User: What surface of dihydrofolate reductase from Verrucomicrobiota is a binder covering in this nanobody series?

Target: MKKPINLAVACSENRVIARDGMTPWRIPEDLEHFHRLTAGQSVILGRLCYEIWPRVSLDGRTPIVITQNRALAKPGVHIAADVAEALAIAHSLPGEIMVCGGQRIYEELIDAADRIYLTIVHVEIPGDRFFPEWRHLSWRESERRTSQDAHYRYTFSTLDRVRT

Starting nanobody: EVQLLESGGGEVQPGGSLRLSCAASGFTFSDSILSWYRQAPGKQREWVSTISWLGPAWYAESVKGRFTISRDNAKNTLYLQMSSLRAEDTAVYYCAKAKEGYYYVYSEDFDYWGQGTLVTVKP

Model: A patch of helices and neighbouring loops that mixes hydrophobic and charged side chains. Every structure and every effect on binding here is a computational prediction, not a measurement. Numbering runs sequentially along each chain, and each step is compared with the incumbent, the best design so far.

User: Would Y102F/Y104V, in CDR3, make a stronger or a weaker candidate?

Model: The start has no reliable pose, so its contacts are unknown. The variant is predicted to be equivalent, and the start stays. F102 settles against target L31, F34, I52 and W53 while V104 grazes M22, contacts that leave the tie unexplained.

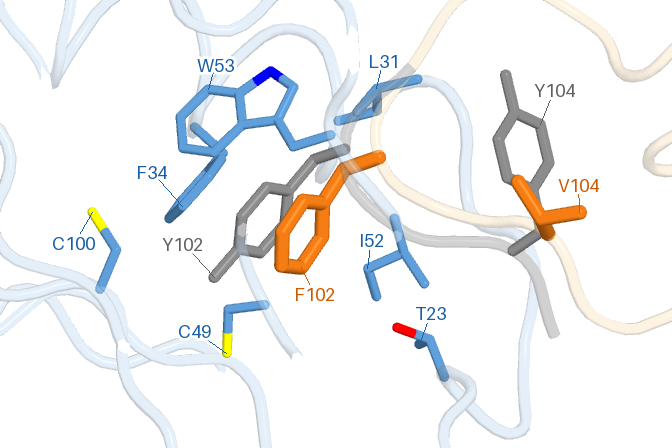
Y102F/Y104V near target L31, F34 and I52, with old side chains gray, new ones orange and target residues blue. Only one of the repeated predictions is pictured each time, with dashes for its possible hydrogen bonds; the discussion ignores those that don't recur across predictions.

User: Is Y102G/Y103F/D109P, also in CDR3, predicted to bind less well than the incumbent?

Model: No, about as well in the prediction. Its placement remains uncertain, and it is not kept.

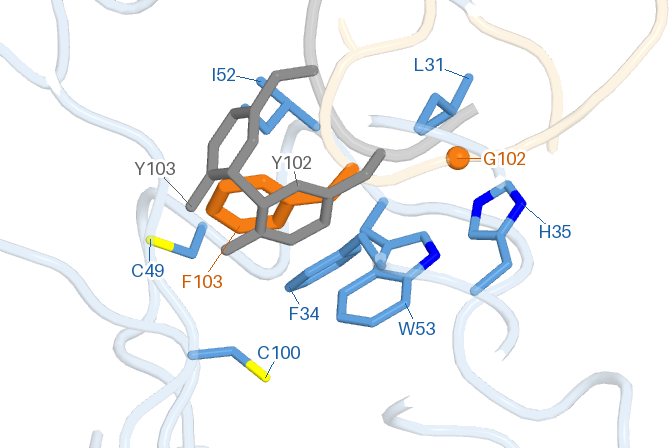
Y102G/Y103F near target L31, F34 and H35.

User: Does S52F/Y103I, spanning CDR2 and CDR3, disrupt association?

Model: Yes, predicted association suffers. With neither design reliably placed, contacts cannot say why.

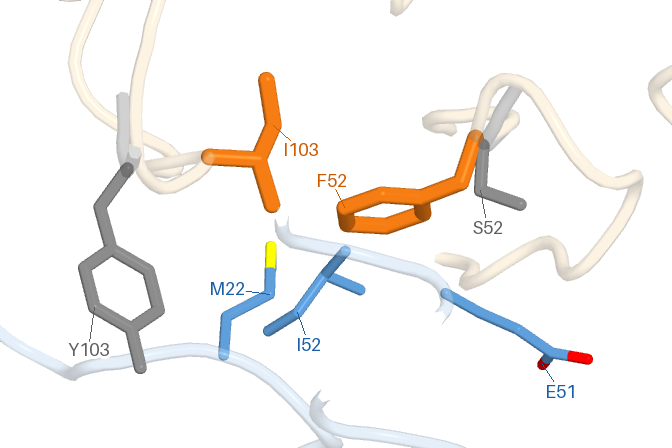
S52F/Y103I near target M22, E51 and I52, with the old binder laid onto the new pose.

User: Rate E100R/Y106E, which changes two charges in CDR3.

Model: Most likely harmful to modelled binding. There is again no dependable pose to interpret, and the start remains the incumbent.

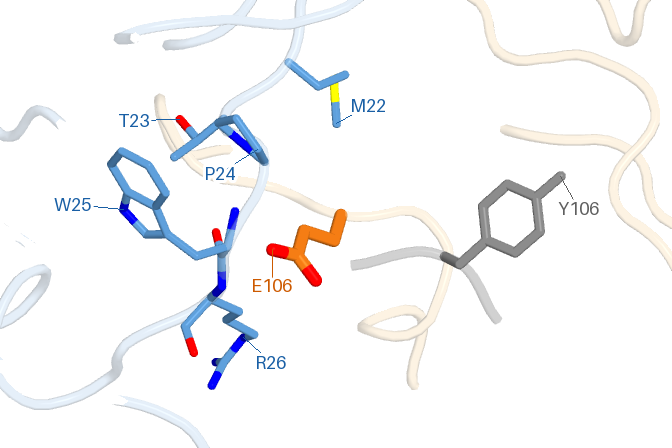
Y106E near target W25 and R26, with the old binder laid onto the new pose.

User: Would P56R, in CDR2, make a stronger or a weaker candidate?

Model: The proline's contacts are unknown. The variant is predicted to be far stronger and becomes the incumbent. It has a defined pose, with R56 lying against target L48 and E51. Arginine may suit this acidic neighbourhood, or removing proline may free the loop's backbone to fit.

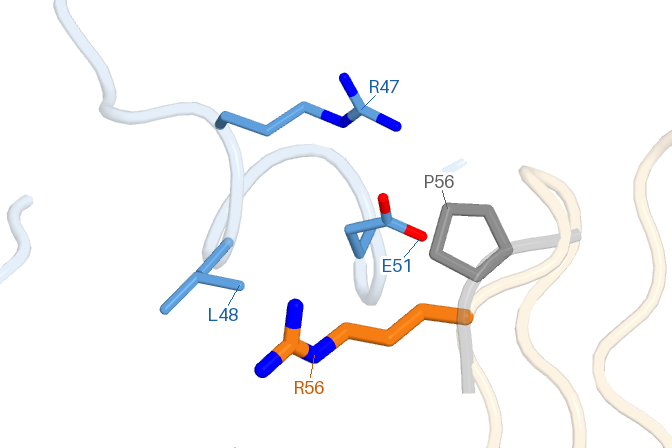
P56R beside target R47, L48 and E51.

User: Is I33L/W53S/G101Y expected to bind less well than the new incumbent?

Model: In CDR1, I33 touches target I52. Binder W53, in CDR2, rests on target Y50, E51 and P54 and hydrogen-bonds to the backbone of the first two, while G101 in CDR3 has no steady partner. Predicted binding is far poorer, and the pose becomes uncertain. Losing the broad tryptophan ring is a plausible cause, though it is not isolated.

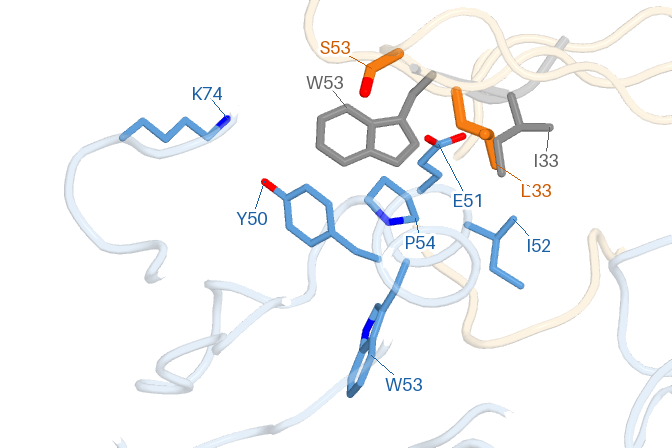
I33L/W53S near target Y50, E51, I52 and P54.

User: Does S52R/L54Y, in CDR2, disrupt association?

Model: S52 hydrogen-bonds to target E51, and L54 nestles among target R47, Y50, E51 and L72. Yes, computed association is severely disrupted, with no clear pose. Both replacements are larger and may crowd the helix.

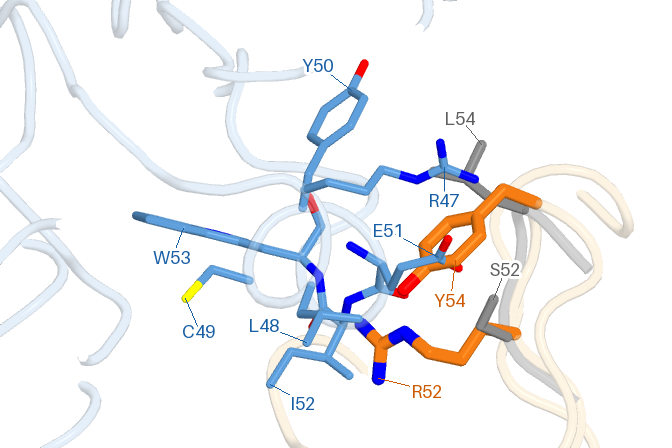
S52R/L54Y near target R47, Y50 and E51, with the variant laid onto the earlier pose.

User: Rate S52K/K99R/G101I.

Model: S52 holds target E51. In CDR3, K99 sits near the like charge of target R26, and G101 makes no lasting contact. The set is predicted to be very harmful and leaves the pose unresolved. Lysine could complement E51 in charge, but may not fit where serine does.

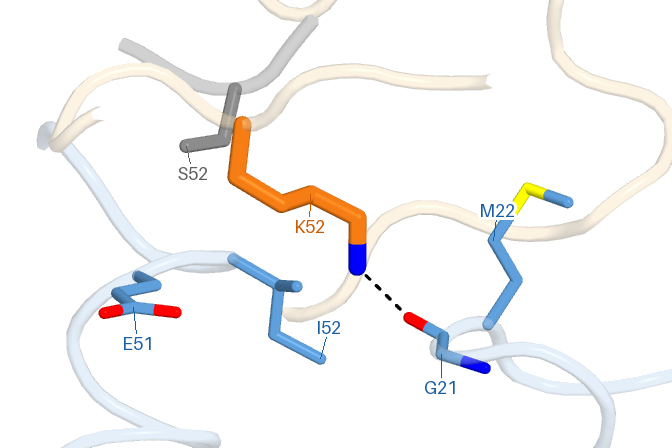
S52K near target M22, E51 and I52.

User: Would S52Q alone be a stronger or a weaker candidate?

Model: This changes only the serine bonded to target E51. It is predicted to be far weaker, with no settled pose. Glutamine can also form hydrogen bonds, so the position probably depends on serine's small size and short reach.

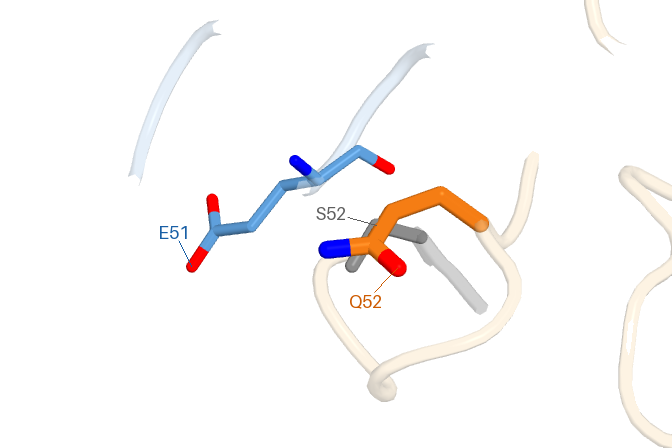
S52Q beside target E51.

User: Is D31W/S52R/L54E predicted to bind less well than the incumbent?

Model: D31, in CDR1, only brushes target P54 and R55, while S52 and L54 meet the helix around target E51. Yes, it is expected to bind much less well, and it cannot be reliably placed. Enlarging binder position 52 could suffice, so this says little about the other substitutions.

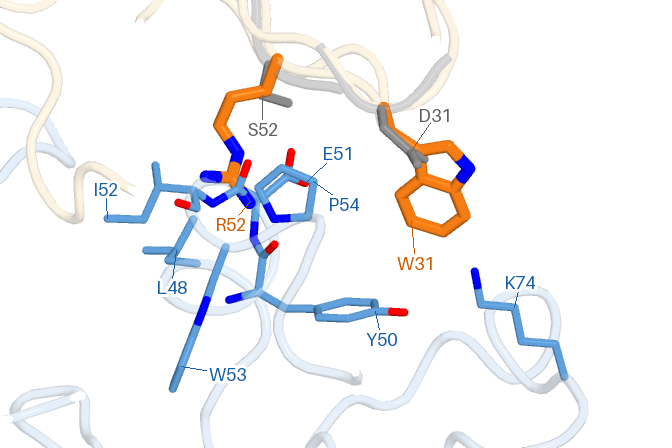
D31W/S52R near target E51, P54 and K74, with the variant laid onto the earlier pose.

User: Does R56P/E100D/G101Y disrupt association?

Model: R56 contacts target L48 and E51, E100 forms a salt bridge with target R55, and G101 has no regular partner. Yes, modelled association falls sharply and the pose is lost. Restoring proline may explain it, although the shorter aspartate could also strain the salt bridge.

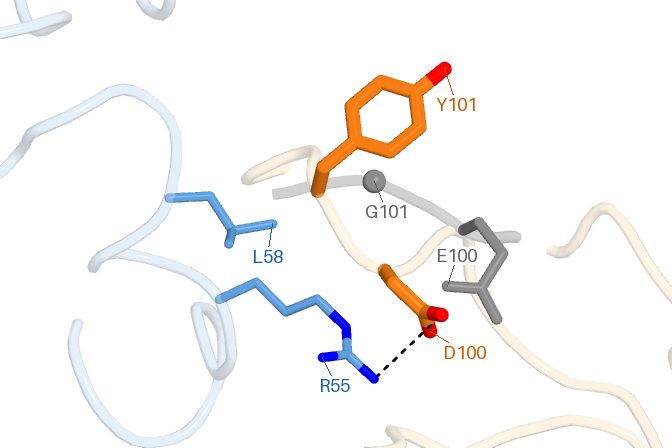
E100D/G101Y near target R55 and L58.

User: Rate D31E/Y102F/Y104S.

Model: D31 skims target P54 and R55, Y102 leans on target W53, and Y104 on target M22. The prediction is neutral, so the P56R design stays. E31 gains a salt bridge with target K74 and F102 meets target L31, but S104 has no steady contact and binder V105 leaves target R26. Gains and losses may cancel.

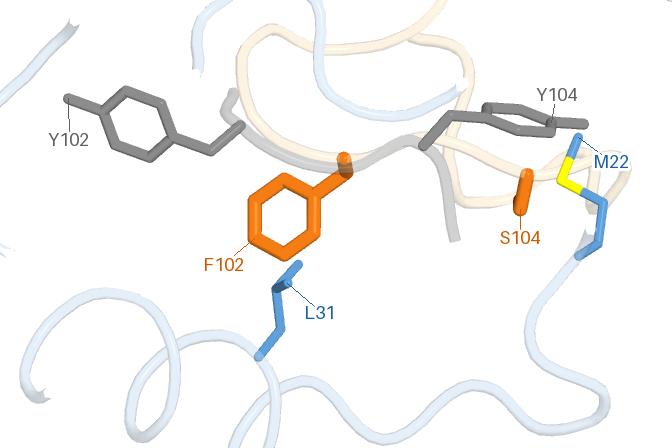
Y102F/Y104S near target M22 and L31, with the old binder laid onto the new pose.

User: Would I33A/L54K be a stronger or a weaker candidate?

Model: I33 covers target I52, and L54 lies against target R47, Y50, E51 and L72. Far weaker, by prediction, and without a trustworthy pose. Alanine may give up hydrophobic contact, and lysine may be repelled by target R47.

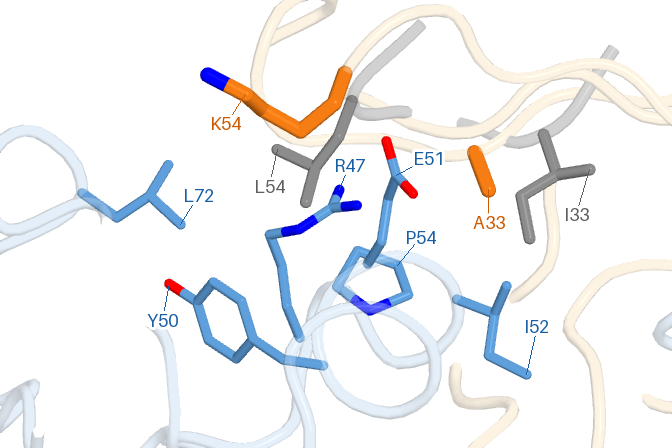
I33A/L54K near target R47, Y50, I52 and L72.

User: Is D31P/I33G expected to bind less well than the incumbent?

Model: D31 only just reaches target P54 and R55, and I33 sits on target I52. Yes, computed binding is much worse, with placement unclear. Glycine removes the isoleucine's packing surface, and either substitution could distort CDR1.

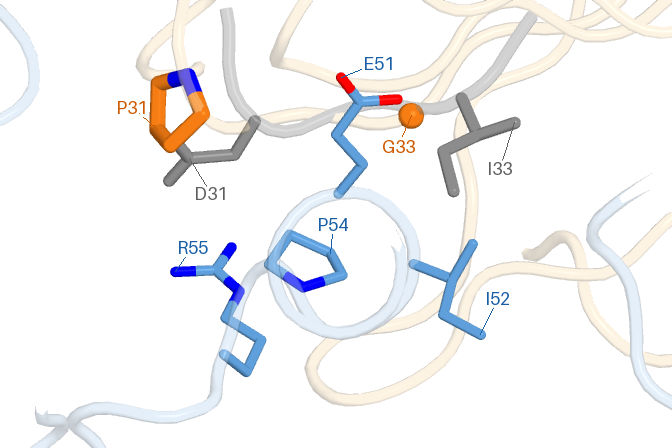
D31P/I33G near target I52, P54 and R55.

User: Does W58H/Y106M disrupt association?

Model: W58, in CDR2, rests on target D20 and G21 and hydrogen-bonds to the D20 backbone, while Y106 in CDR3 has no stable contact. Yes, predicted association weakens, and the incumbent stays. H58 keeps the tryptophan's contacts and M106 skims the target loop from M22 to R26, but binder V105 loses target R26. That loss also accompanies the neutral D31E/Y102F/Y104S, so the contacts give no clear explanation.

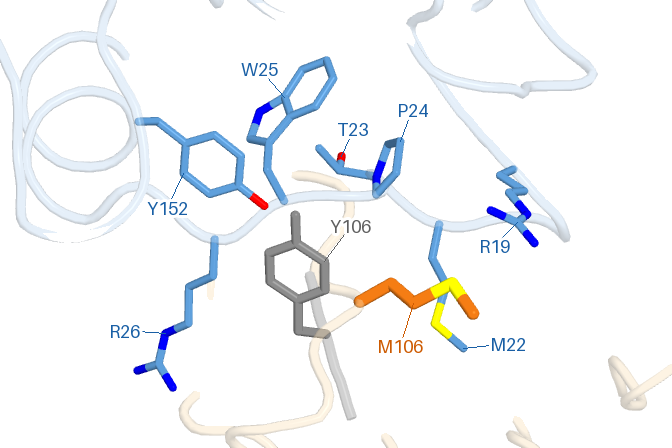
Y106M beside the target loop from M22 to R26.

User: Rate W58Y/V105F.

Model: W58 engages target D20 and G21, and V105 in CDR3 touches target T23 and R26. The pair is predicted to be beneficial and joins P56R in the incumbent. Y58 lies on target G21 and M22, and F105 spans target M22 and I52. Binder Y102 gains target L31, Y104 gains target T23 and W25, and K99 is no longer near target R26. Better hydrophobic packing and less repulsion may outweigh the lost hydrogen bonds to the backbone of target D20 and E51, though neither substitution can be credited alone.

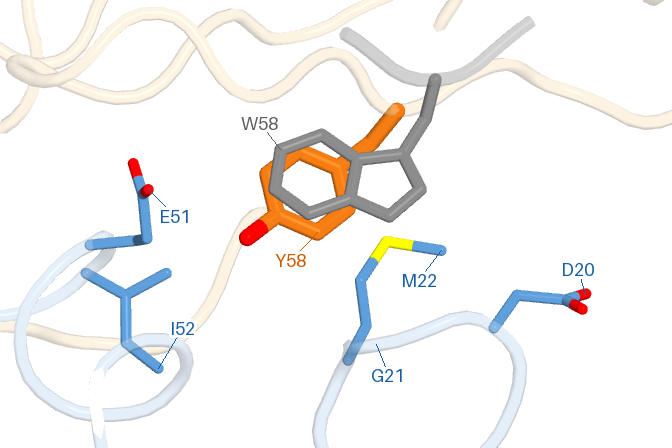
W58Y near target D20, G21 and M22.

User: Would S52Y/W53L be a stronger or a weaker candidate?

Model: S52 still bonds to target E51, and binder W53 covers target Y50, E51 and P54, bonding to the Y50 backbone. Far weaker is the prediction, with no dependable pose. That fits the other bulky replacements of S52, and leucine also cannot supply the tryptophan ring's hydrogen bond.

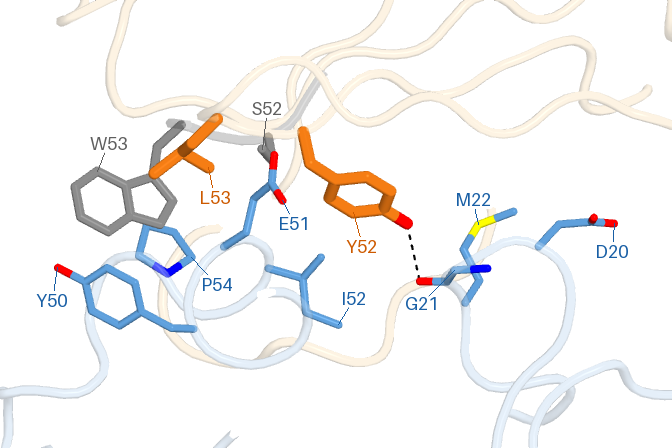
S52Y/W53L near target Y50, E51 and P54.

User: Is D31Y/Y102G/Y103F expected to bind less well than the incumbent?

Model: D31 grazes target P54 and R55, Y102 touches target L31, and Y103 touches target I52. No, it is predicted to bind better, and all three are kept. Y31 packs against target P54 and R55 and hydrogen-bonds to K74, although binder E100 stops packing on R55. G102 only brushes target L31 and I52, while F103 sits among target L31, F34, I52 and W53. Glycine may make room for the neighbouring ring. Still, Y102G/Y103F brings no predicted gain alongside D109P in the starting design, so the benefit may depend on Y31 or on an already anchored pose.

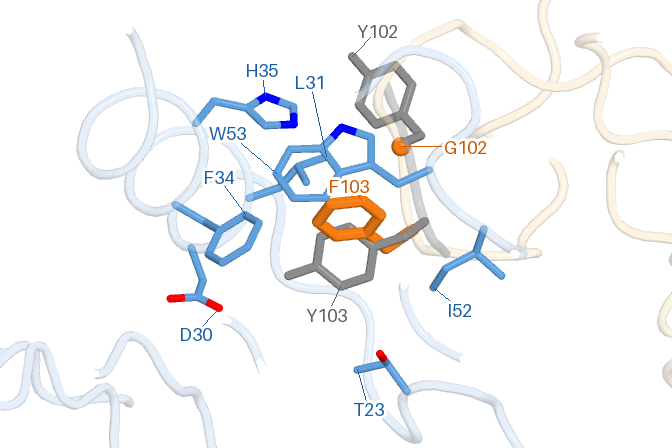
Y102G/Y103F near target L31, F34, I52 and W53.

User: Which design ranks best overall?

Model: The one carrying D31Y/P56R/W58Y/Y102G/Y103F/V105F, which has a confidently modelled interface and is predicted to bind far better than the start.

Its sequence: EVQLLESGGGEVQPGGSLRLSCAASGFTFSYSILSWYRQAPGKQREWVSTISWLGRAYYAESVKGRFTISRDNAKNTLYLQMSSLRAEDTAVYYCAKAKEGGFYFYSEDFDYWGQGTLVTVKP

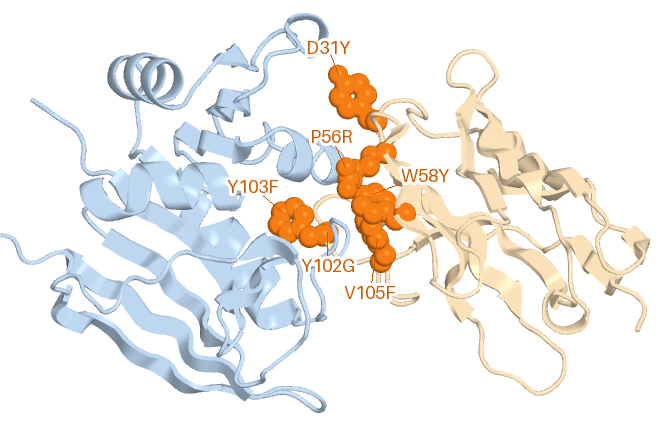
The final complex, with the target pale blue, the binder pale orange and side chains that differ from the start as orange spheres.

User: What does this target want from a binder?

Model: The predictions favor a CDR2 fitted closely around target E51: a small hydrogen-bonding serine at 52, tryptophan at 53, leucine at 54 and arginine at 56. The evidence is cleanest for 52 and 56, where single substitutions have large effects.

They also favor hydrophobic and aromatic side chains around that anchor. Binder I33, F103 and F105 surround target I52, with F103 reaching target L31 and F34. Binder Y58 and framework W47 cover target M22, Y104 follows the target loop around W25, and Y31 lies on target P54 and R55. Salt bridges complete the modelled interface, from binder E100, D109 and K64 to target R55, R26 and D20 respectively.

The predictions argue against a larger residue at binder position 52 and against proline at 56. More tentatively, since these substitutions come in groups, they disfavor shrinking binder I33 or W53 and putting charge or extra bulk at 54.